Substitutions in a nanobody against putative esterase ComA2

The target was putative esterase ComA2: MDMKHTLLEALGIEIVENTAERCVAVMPVDHRTVQPFGYLHGGASVALAETAASAGAQNLIDHTTQACVGLEINANHLKSVKEGTVKAIAEPVHIGRTTIVYHIHIYDEQERLICISRCTLAVIKK

The starting nanobody, numbered sequentially along the chain, was: EVQLLESGGGEVQPGGSLRLSCAASGFTFSGYSMSWYRQAPGKQREWVSHIQKEGNTVYAESVKGRFTISRDNAKNTLYLQMSSLRAEDTAVYYCARRENPWVNPGNVWGQGTLVTVKP

The two are predicted to dock like this:
């Protein structure tokens, strides 16, 4: 799978750690991810959160018979950010037969919590 | 053949400093994001710091403010400046070319360089 021509490339999202216990993804705050007033777009934060949850969930399924697809995501944006890089930490809080639920916390460069999110993934048969 | 070679490890006292280097060859260094990871005895390898190919830097909370990642694309070299070292920083440090897990699962790794901070 080529990362070119994907939302991850468009937003500069990269995954730096990915285990069954957590996934860490990072994203720049720049022209790719800001909203019209120059602050990090809330939707870009949600794209980062869903990416981290989706990547993390790959550790929790049998790839020969199963896939994960996003079912629901919600988020609360707690602080504005104008520059730098943000870091999302996704941790599973429920691993069920048909659903996996993640909590995602997003931090700025000062380690301030800027977004909290919950993402539910559906486990489907291939 | 892609190769990553770490150097600069050694013994230091608490509060001391070290600079790690990673010489890269066999690929277009400037086109890749790079990371440092570490593995303490008996623990899993953990991410330490990341520098995007565009230059943005990111740090694990445990090292923020004490470690600085940088790169010199002309010399194909990645660096980690470590200061205010603590006993918990004792680990083998690995340079890694960051691979996206959906494109090519897993990183390309170096052999590692040992950092020992005396208790």
């Amino acid at each position: 799978m080529d990362m070119k021509h994907t939302l991850l490339e468009a937003l500069g999202i990269e995954i730096v750690e990915n285990t069954a216990e957590r996934c860490v993804a990072v994203m720049p705050v720049d022209h790719r991810t800001v909203q019209p007033f120059g602050y990090l777009h809330g939707g870009a934060s949600v794209a980062l959160a869903e990416t981290a949850a989706s990547a993390g969930a790959q550790n929790l399924i049998d790839h020969t018979t199963q896939a994960c697809v996003g079912l629901e995501i919600n988020a609360n944006h707690l602080k504005s950010v104008k520059e730098g890089t943000v870091k999302a930490i996704a941790e599973p809080v429920h691993i069920g037969r048909t659903t996996i639920v993640y909590h995602i916390h997003i931090y700025d460069e000062q380690e301030r919590l800027i977004c909290i999110s919950r993402c539910t993934l559906a486990v489907i048969k291939k | 053949e892609v190769q990553l070679l770490e150097s600069g490890g050694g013994e230091v006292q608490p509060g001391g400093s070290l600079r790690l280097s990673c010489a890269a060859s066999g690929f277009t260094f400037s086109g890749y994001s790079m990371s440092w990871y570490r593995q303490a005895p008996g623990k899993q390898r953990e991410w330490v710091s990341h520098i995007q190919k565009e230059g943005n830097t990111v740090y694990a909370e445990s090292v923020k403010g004490r470690f600085t990642i940088s790169r010199d694309n002309a010399k194909n070299t990645l660096y980690l400046q470590m200061s205010s070292l603590r006993a918990e920083d004792t680990a083998v440090y690995y340079c890694a070319r960051r691979e996206n897990p959906w494109v090519n699962p897993g990183n390309v790794w170096g052999q590692g360089t040992l950092v020992t901070v005396k208790p």

All structures and binding changes here were predicted by a computational model, and none was measured.

With glutamate in place of Tyr59 in the binder's CDR2, predicted binding stayed put. This position hydrogen-bonded to target Lys87 through its backbone, which glutamate did too. The starting design remained the parent sequence.

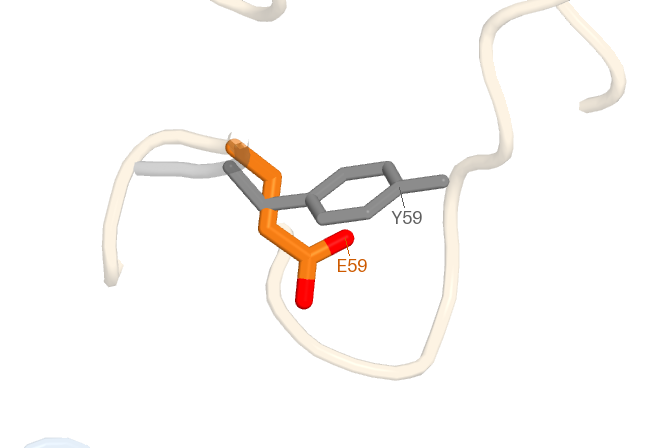
Glutamate in place of Tyr59, with the old side chain gray and the new one orange; target residues, blue in close-ups, are too distant to appear here. The close-ups each come from a single predicted structure, whose polar contacts are dashed; the discussion ignores those that don't recur across predictions.

For serine in place of Thr57 in CDR2 plus arginine in place of Trp102 in CDR3, the prediction was flat. Position 57 stayed marginal to the interface. Tryptophan had rested against target Leu8, Ile15, Thr51, Ser54 and Ala55, whereas arginine lay against Met1. The contacts did not explain why leaving that patch cost so little. Neither substitution was kept.

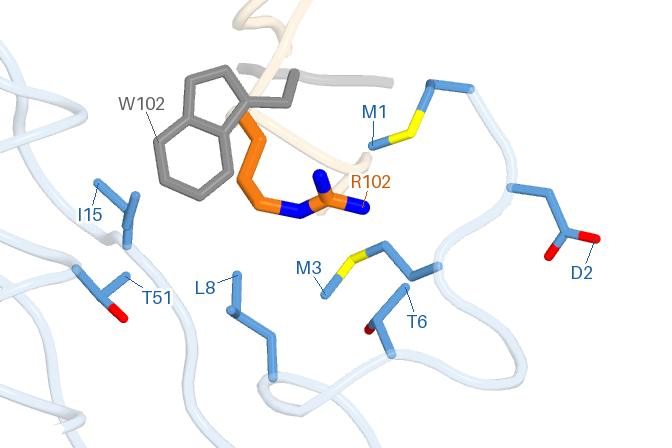
Arginine in place of Trp102, with target residues including Met1, Leu8, Ile15 and Thr51.

Proline in place of Val103 in CDR3 came out stronger than the parent sequence in the model. Valine had only grazed target Met1, while proline sat against Ala55 and Gln58 on a target helix and made a backbone hydrogen bond to Asn18. Nearby, binder Trp102 gained a backbone bond to target Met1, and binder Pro105 met target Ile15 and Val16. Binder Pro101 and Glu61 lost their packing against target Ile15 and Glu111, respectively. Proline restricts the backbone and may have favored a better-fitting loop shape. This became the parent sequence.

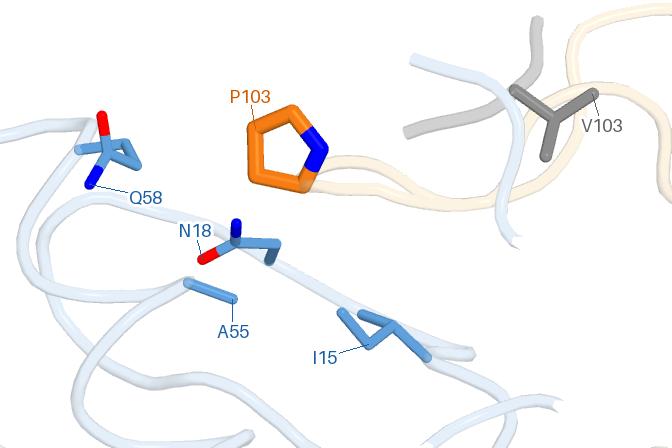
Proline in place of Val103, with the old binder laid onto the new pose beside target Ile15, Asn18, Ala55 and Gln58.

The design with valine in place of Gln52 in CDR2 and leucine in place of Asn104 in CDR3 was predicted to engage the target less strongly than the parent sequence. Valine could not reproduce glutamine's hydrogen bonds to target Glu14 and the Gly12 backbone, and binder Asn56 lost its bonds to target Gly84 and Thr85. New packing, including leucine against target Asn18, apparently did not compensate. Neither substitution was tested alone, and both were dropped.

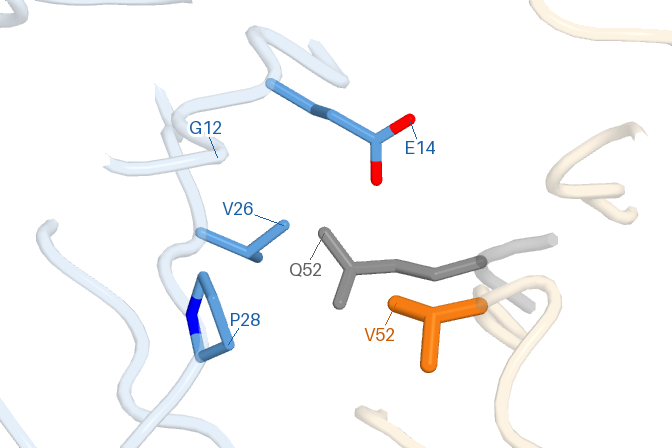
Valine in place of Gln52, near target Gly12, Glu14, Val26 and Pro28.

Introducing phenylalanine in place of Trp102 left predicted binding intact. The smaller ring kept the backbone bond to target Met1 and the contacts with Met3, Ser54 and Ala55, and also reached Leu8 and Ile15. Either aromatic seemed to suit this largely nonpolar patch, and tryptophan stayed.

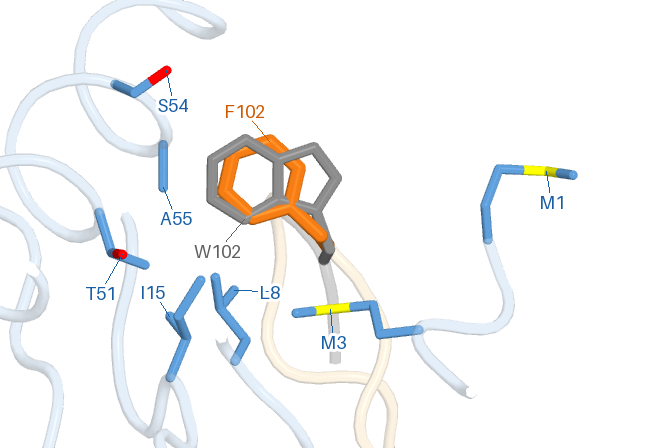
Phenylalanine in place of Trp102, with target residues including Met3, Leu8, Ile15 and Ala55.

With glycine in place of Asn56 in CDR2, modelled binding held about steady. Asparagine's hydrogen bonds to target Thr85 and the Gly84 backbone disappeared, as did those from binder Gln52 to target Gly12 and Glu14. The weaker valine and leucine design had lost these same bonds, so their loss alone probably did not explain that result. The parent sequence was unchanged.

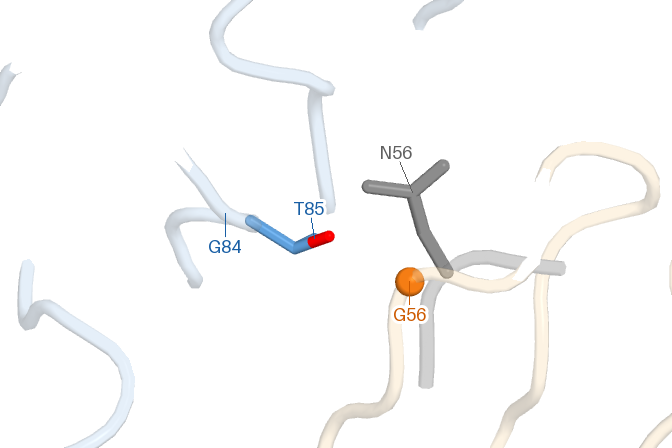
Glycine in place of Asn56, beside target Gly84 and Thr85.

For asparagine in place of Arg98 in CDR3, the prediction was that binding went up. Arginine had hydrogen-bonded to the backbone of target Ile15. The shorter asparagine hardly reached it, but binder Asn100 took over that bond and settled against target Met3. Removing a long, charged side chain may have let the loop sit more comfortably. The substitution was carried forward.

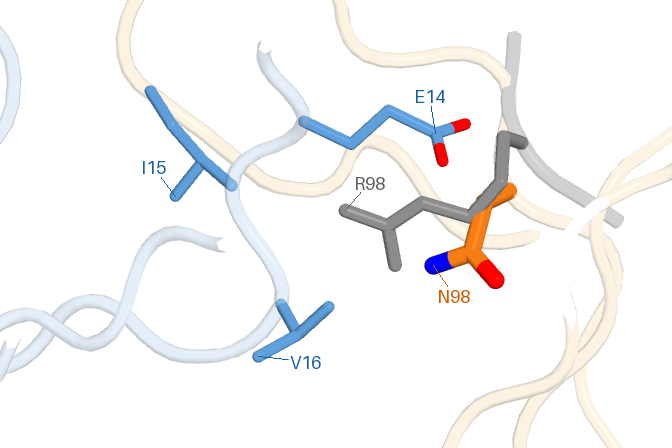
Asparagine in place of Arg98, beside target Glu14, Ile15 and Val16.

The design with arginine in place of Ser33 in CDR1 was predicted to bind far less strongly than the parent sequence and was discarded. Serine had hydrogen-bonded to target Glu14. The model could not place the new design reliably, so there were no new contacts to interpret. Arginine's charge complements glutamate, but it may have been too large for the space.

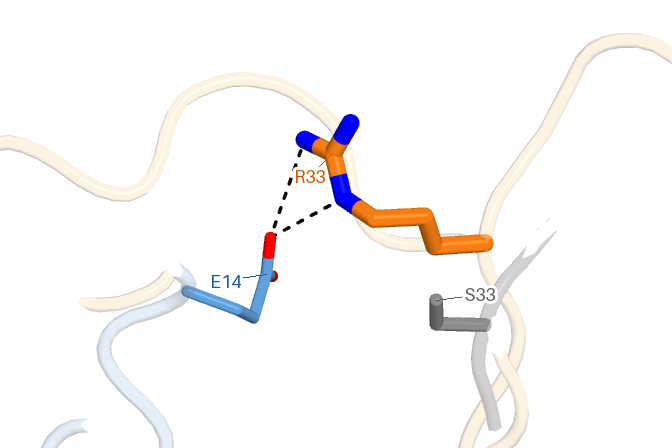
Arginine in place of Ser33, with target Glu14.

Introducing phenylalanine in place of Trp102, now alongside Asn98, again left computed binding about level. The ring covered much the same target patch, trading Thr51 for Met3, and the backbone bond to Met1 survived. The parent sequence kept tryptophan.

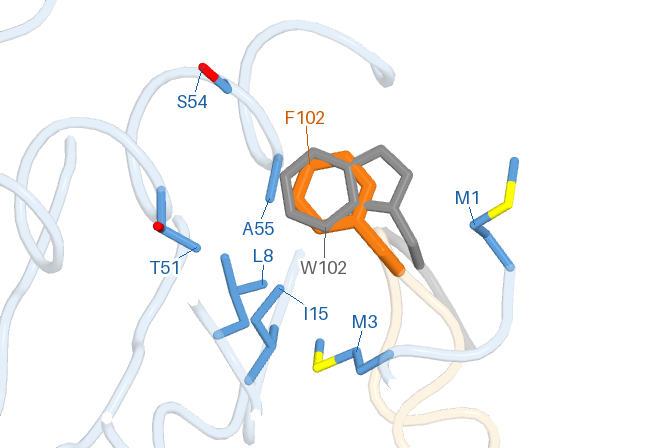
Phenylalanine in place of Trp102, with target residues including Met1, Met3, Ile15 and Thr51.

With leucine in place of Gln52 and glycine in place of Asn100 in CDR3, predicted binding hardly moved. Leucine exchanged a hydrogen bond to target Glu14 for nonpolar contact with Pro28. Glycine gave up packing against target Met3 and Glu14 and the bond to the Ile15 backbone. Binder Asn98 picked up that bond, however, and binder Asn104 bonded to target Asn18, so gains and losses may have cancelled. The pair was not kept.

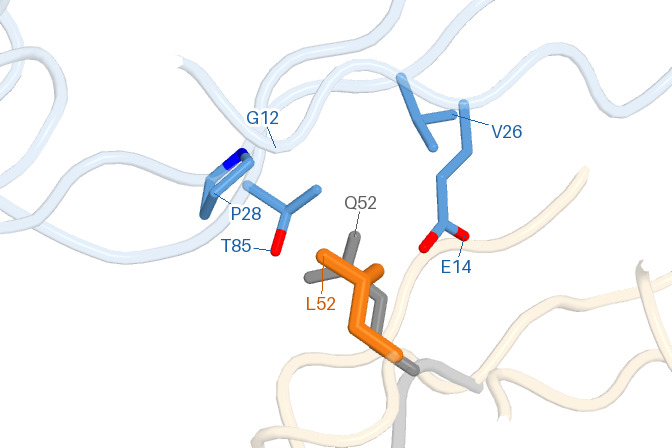
Leucine in place of Gln52, near target Gly12, Glu14, Val26, Pro28 and Thr85.

For aspartate in place of Glu54 in CDR2, the model's call was flat. Glutamate had only brushed target Arg32 in this parent sequence. Aspartate formed a salt bridge with it but also came near the negative charge of target Asp30, which plausibly offset the attraction. Glutamate stayed.

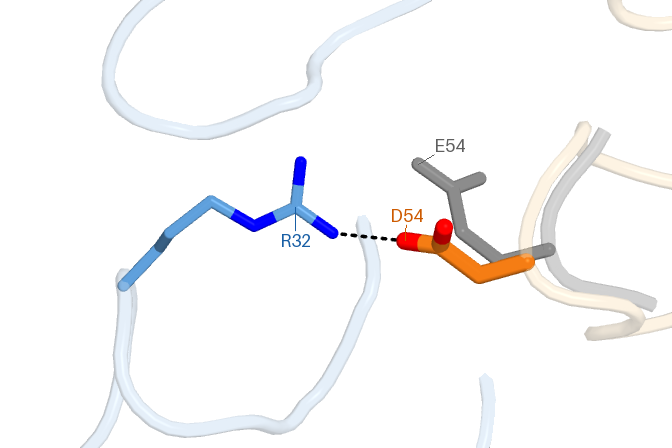
Aspartate in place of Glu54, beside target Arg32.

Isoleucine in place of Asn100 was computed to bind more weakly than the parent sequence and was dropped. It preserved the packing against target Met3 and Glu14, but its hydrocarbon side chain could not hydrogen-bond to the Ile15 backbone. Binder Trp102 also lost its backbone bond to target Met1. Unlike in the design with glycine here, binder Asn98 did not take over at Ile15, which may account for the difference.

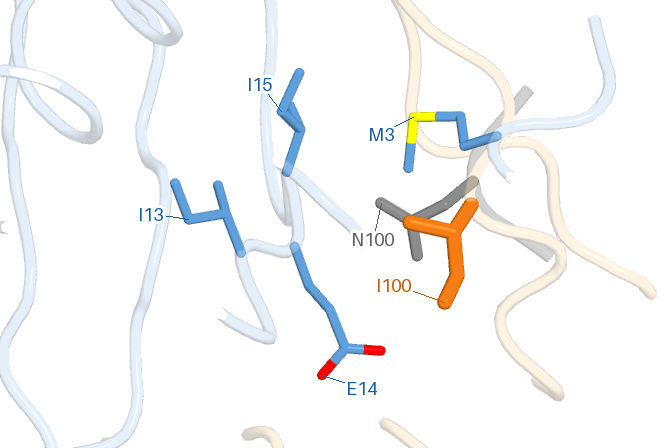
Isoleucine in place of Asn100, near target Met3, Ile13, Glu14 and Ile15.

The design with phenylalanine in place of Gln52 and glycine in place of Pro101 in CDR3 was predicted to engage the target more strongly than the parent sequence. Phenylalanine gave up the hydrogen bond to target Glu14 and lay across Glu14, Val26, Met27, Pro28 and Thr85, a strand surface that probably suited a broad, flat ring. Position 101 remained peripheral, while the bond to the target's Ile15 backbone passed from binder Asn100 to Asn98. The ring offered the more visible explanation, but glycine's flexibility could also have contributed. Both substitutions entered the parent sequence.

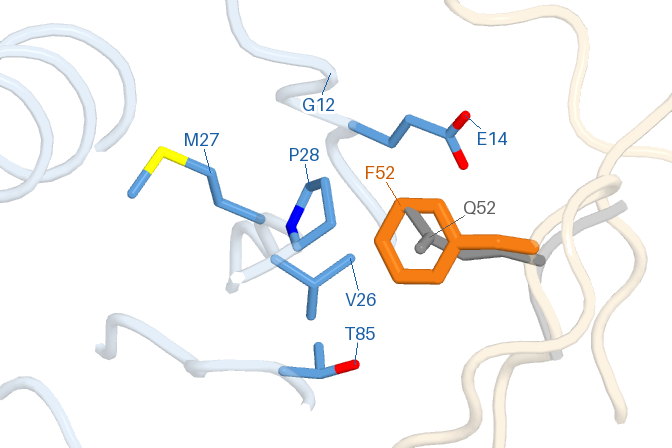
Phenylalanine in place of Gln52, with target Gly12, Glu14, Val26, Met27, Pro28 and Thr85.

Introducing aspartate in place of Tyr59 left expected binding about the same. As with glutamate, the backbone bond to target Lys87 persisted, suggesting that the side chain mattered little. Tyrosine was retained.

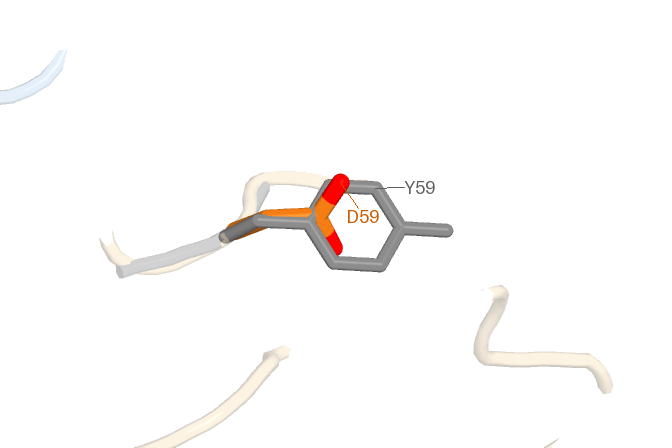
Aspartate in place of Tyr59, with no target residue close enough to draw.

With lysine in place of Ser33 and methionine in place of Pro105 in CDR3, predicted binding fell sharply. Lysine replaced serine's hydrogen bond to target Glu14 with a salt bridge, and methionine added target Glu17 to proline's contacts with Ile15 and Val16. Meanwhile, binder Phe52 lost contact with target Met27, and binder Asn98 lost its bond to target Ile15. Crowding at position 33 would fit the earlier arginine result, although losing proline's rigidity could also have hurt. Neither was kept.

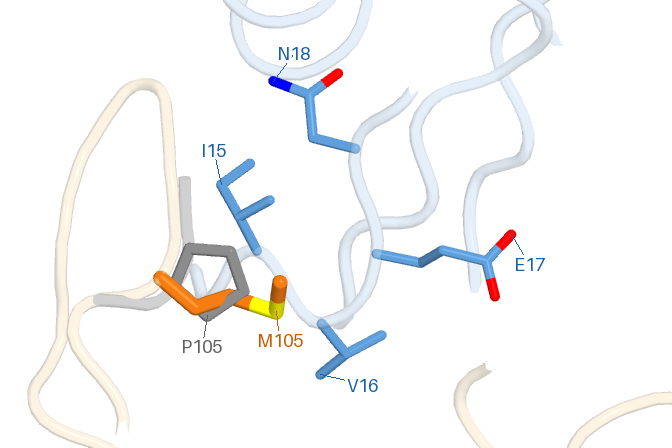
Methionine in place of Pro105, beside target Ile15, Val16, Glu17 and Asn18.

For glycine in place of Asn100 on its own, the prediction was flat. With binder Asn98 now bonding to target Ile15, Asn100 only skimmed the target, so there seemed little for glycine to lose. The parent sequence stood.

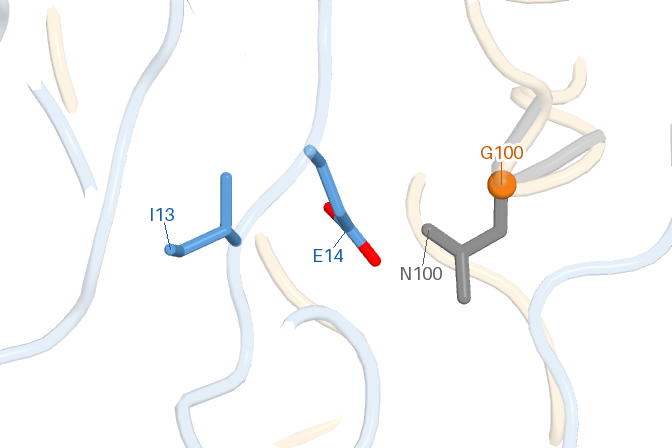
Glycine in place of Asn100, near target Ile13 and Glu14.

Asparagine in place of Tyr59 with serine in place of Asn100 was about equivalent to the parent sequence in the model. Position 59 kept its backbone bond to target Lys87, serine gained a hydrogen bond to target Glu14, and binder Lys64 gained one to the backbone of target Gln110. The added contacts brought no clear benefit, perhaps because polar groups must shed water to pair up. The pair was not adopted.

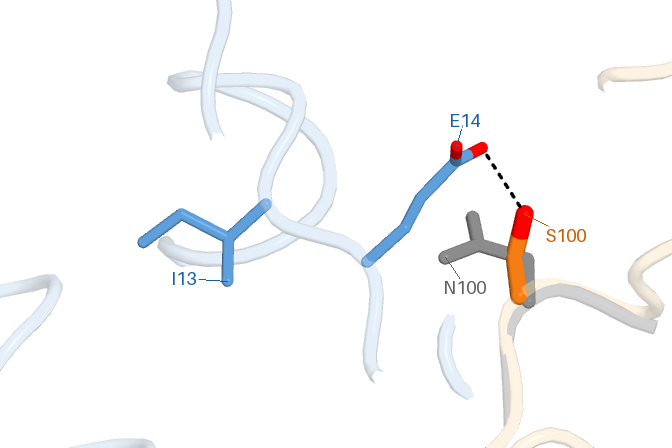
Serine in place of Asn100, near target Ile13 and Glu14.

The best design overall carried Phe52, Asn98, Gly101 and Pro103, had a confidently modelled interface, and was predicted to bind far better than the starting nanobody. Its sequence was: EVQLLESGGGEVQPGGSLRLSCAASGFTFSGYSMSWYRQAPGKQREWVSHIFKEGNTVYAESVKGRFTISRDNAKNTLYLQMSSLRAEDTAVYYCARNENGWPNPGNVWGQGTLVTVKP

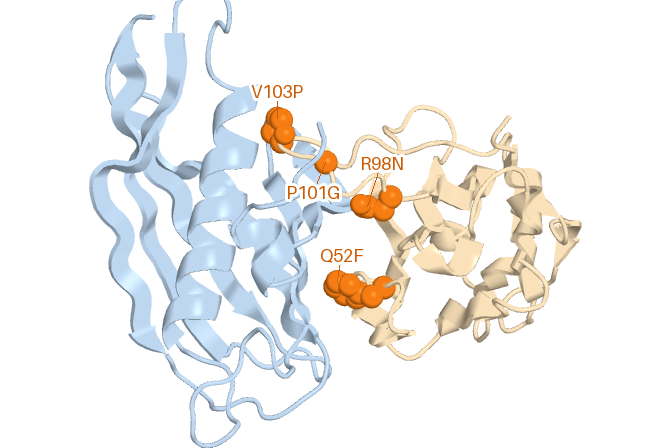
The final complex, with the target pale blue, the binder pale orange and side chains that differ from the start as orange spheres.

The predictions favored a binder that paired polar groups with the target's Glu14 to Asn18 strand and covered the surfaces beside it with rings. Binder Ser33 and His50 hydrogen-bonded to target Glu14, while binder Asn98 and Tyr37 bonded to the target backbone at Ile15 and Val16. Binder Trp47 and Val58 added packing around target Val24, Val26 and Lys87, though, like Tyr37 and His50, they were never varied. The gains came from proline at binder position 103 against the helix, asparagine rather than arginine at 98, and phenylalanine at 52 together with glycine at 101.

Binder position 102 accepted either aromatic tried, and 54, 56 and 59 tolerated substitution without benefit. Position 100 accepted glycine or a small polar side chain in designs where the target's Ile15 backbone still had a partner. The predictions argued against isoleucine at 100, against valine at 52 paired with leucine at 104, and most strongly against a long, positively charged side chain at 33, whether arginine alone or lysine paired with methionine at 105.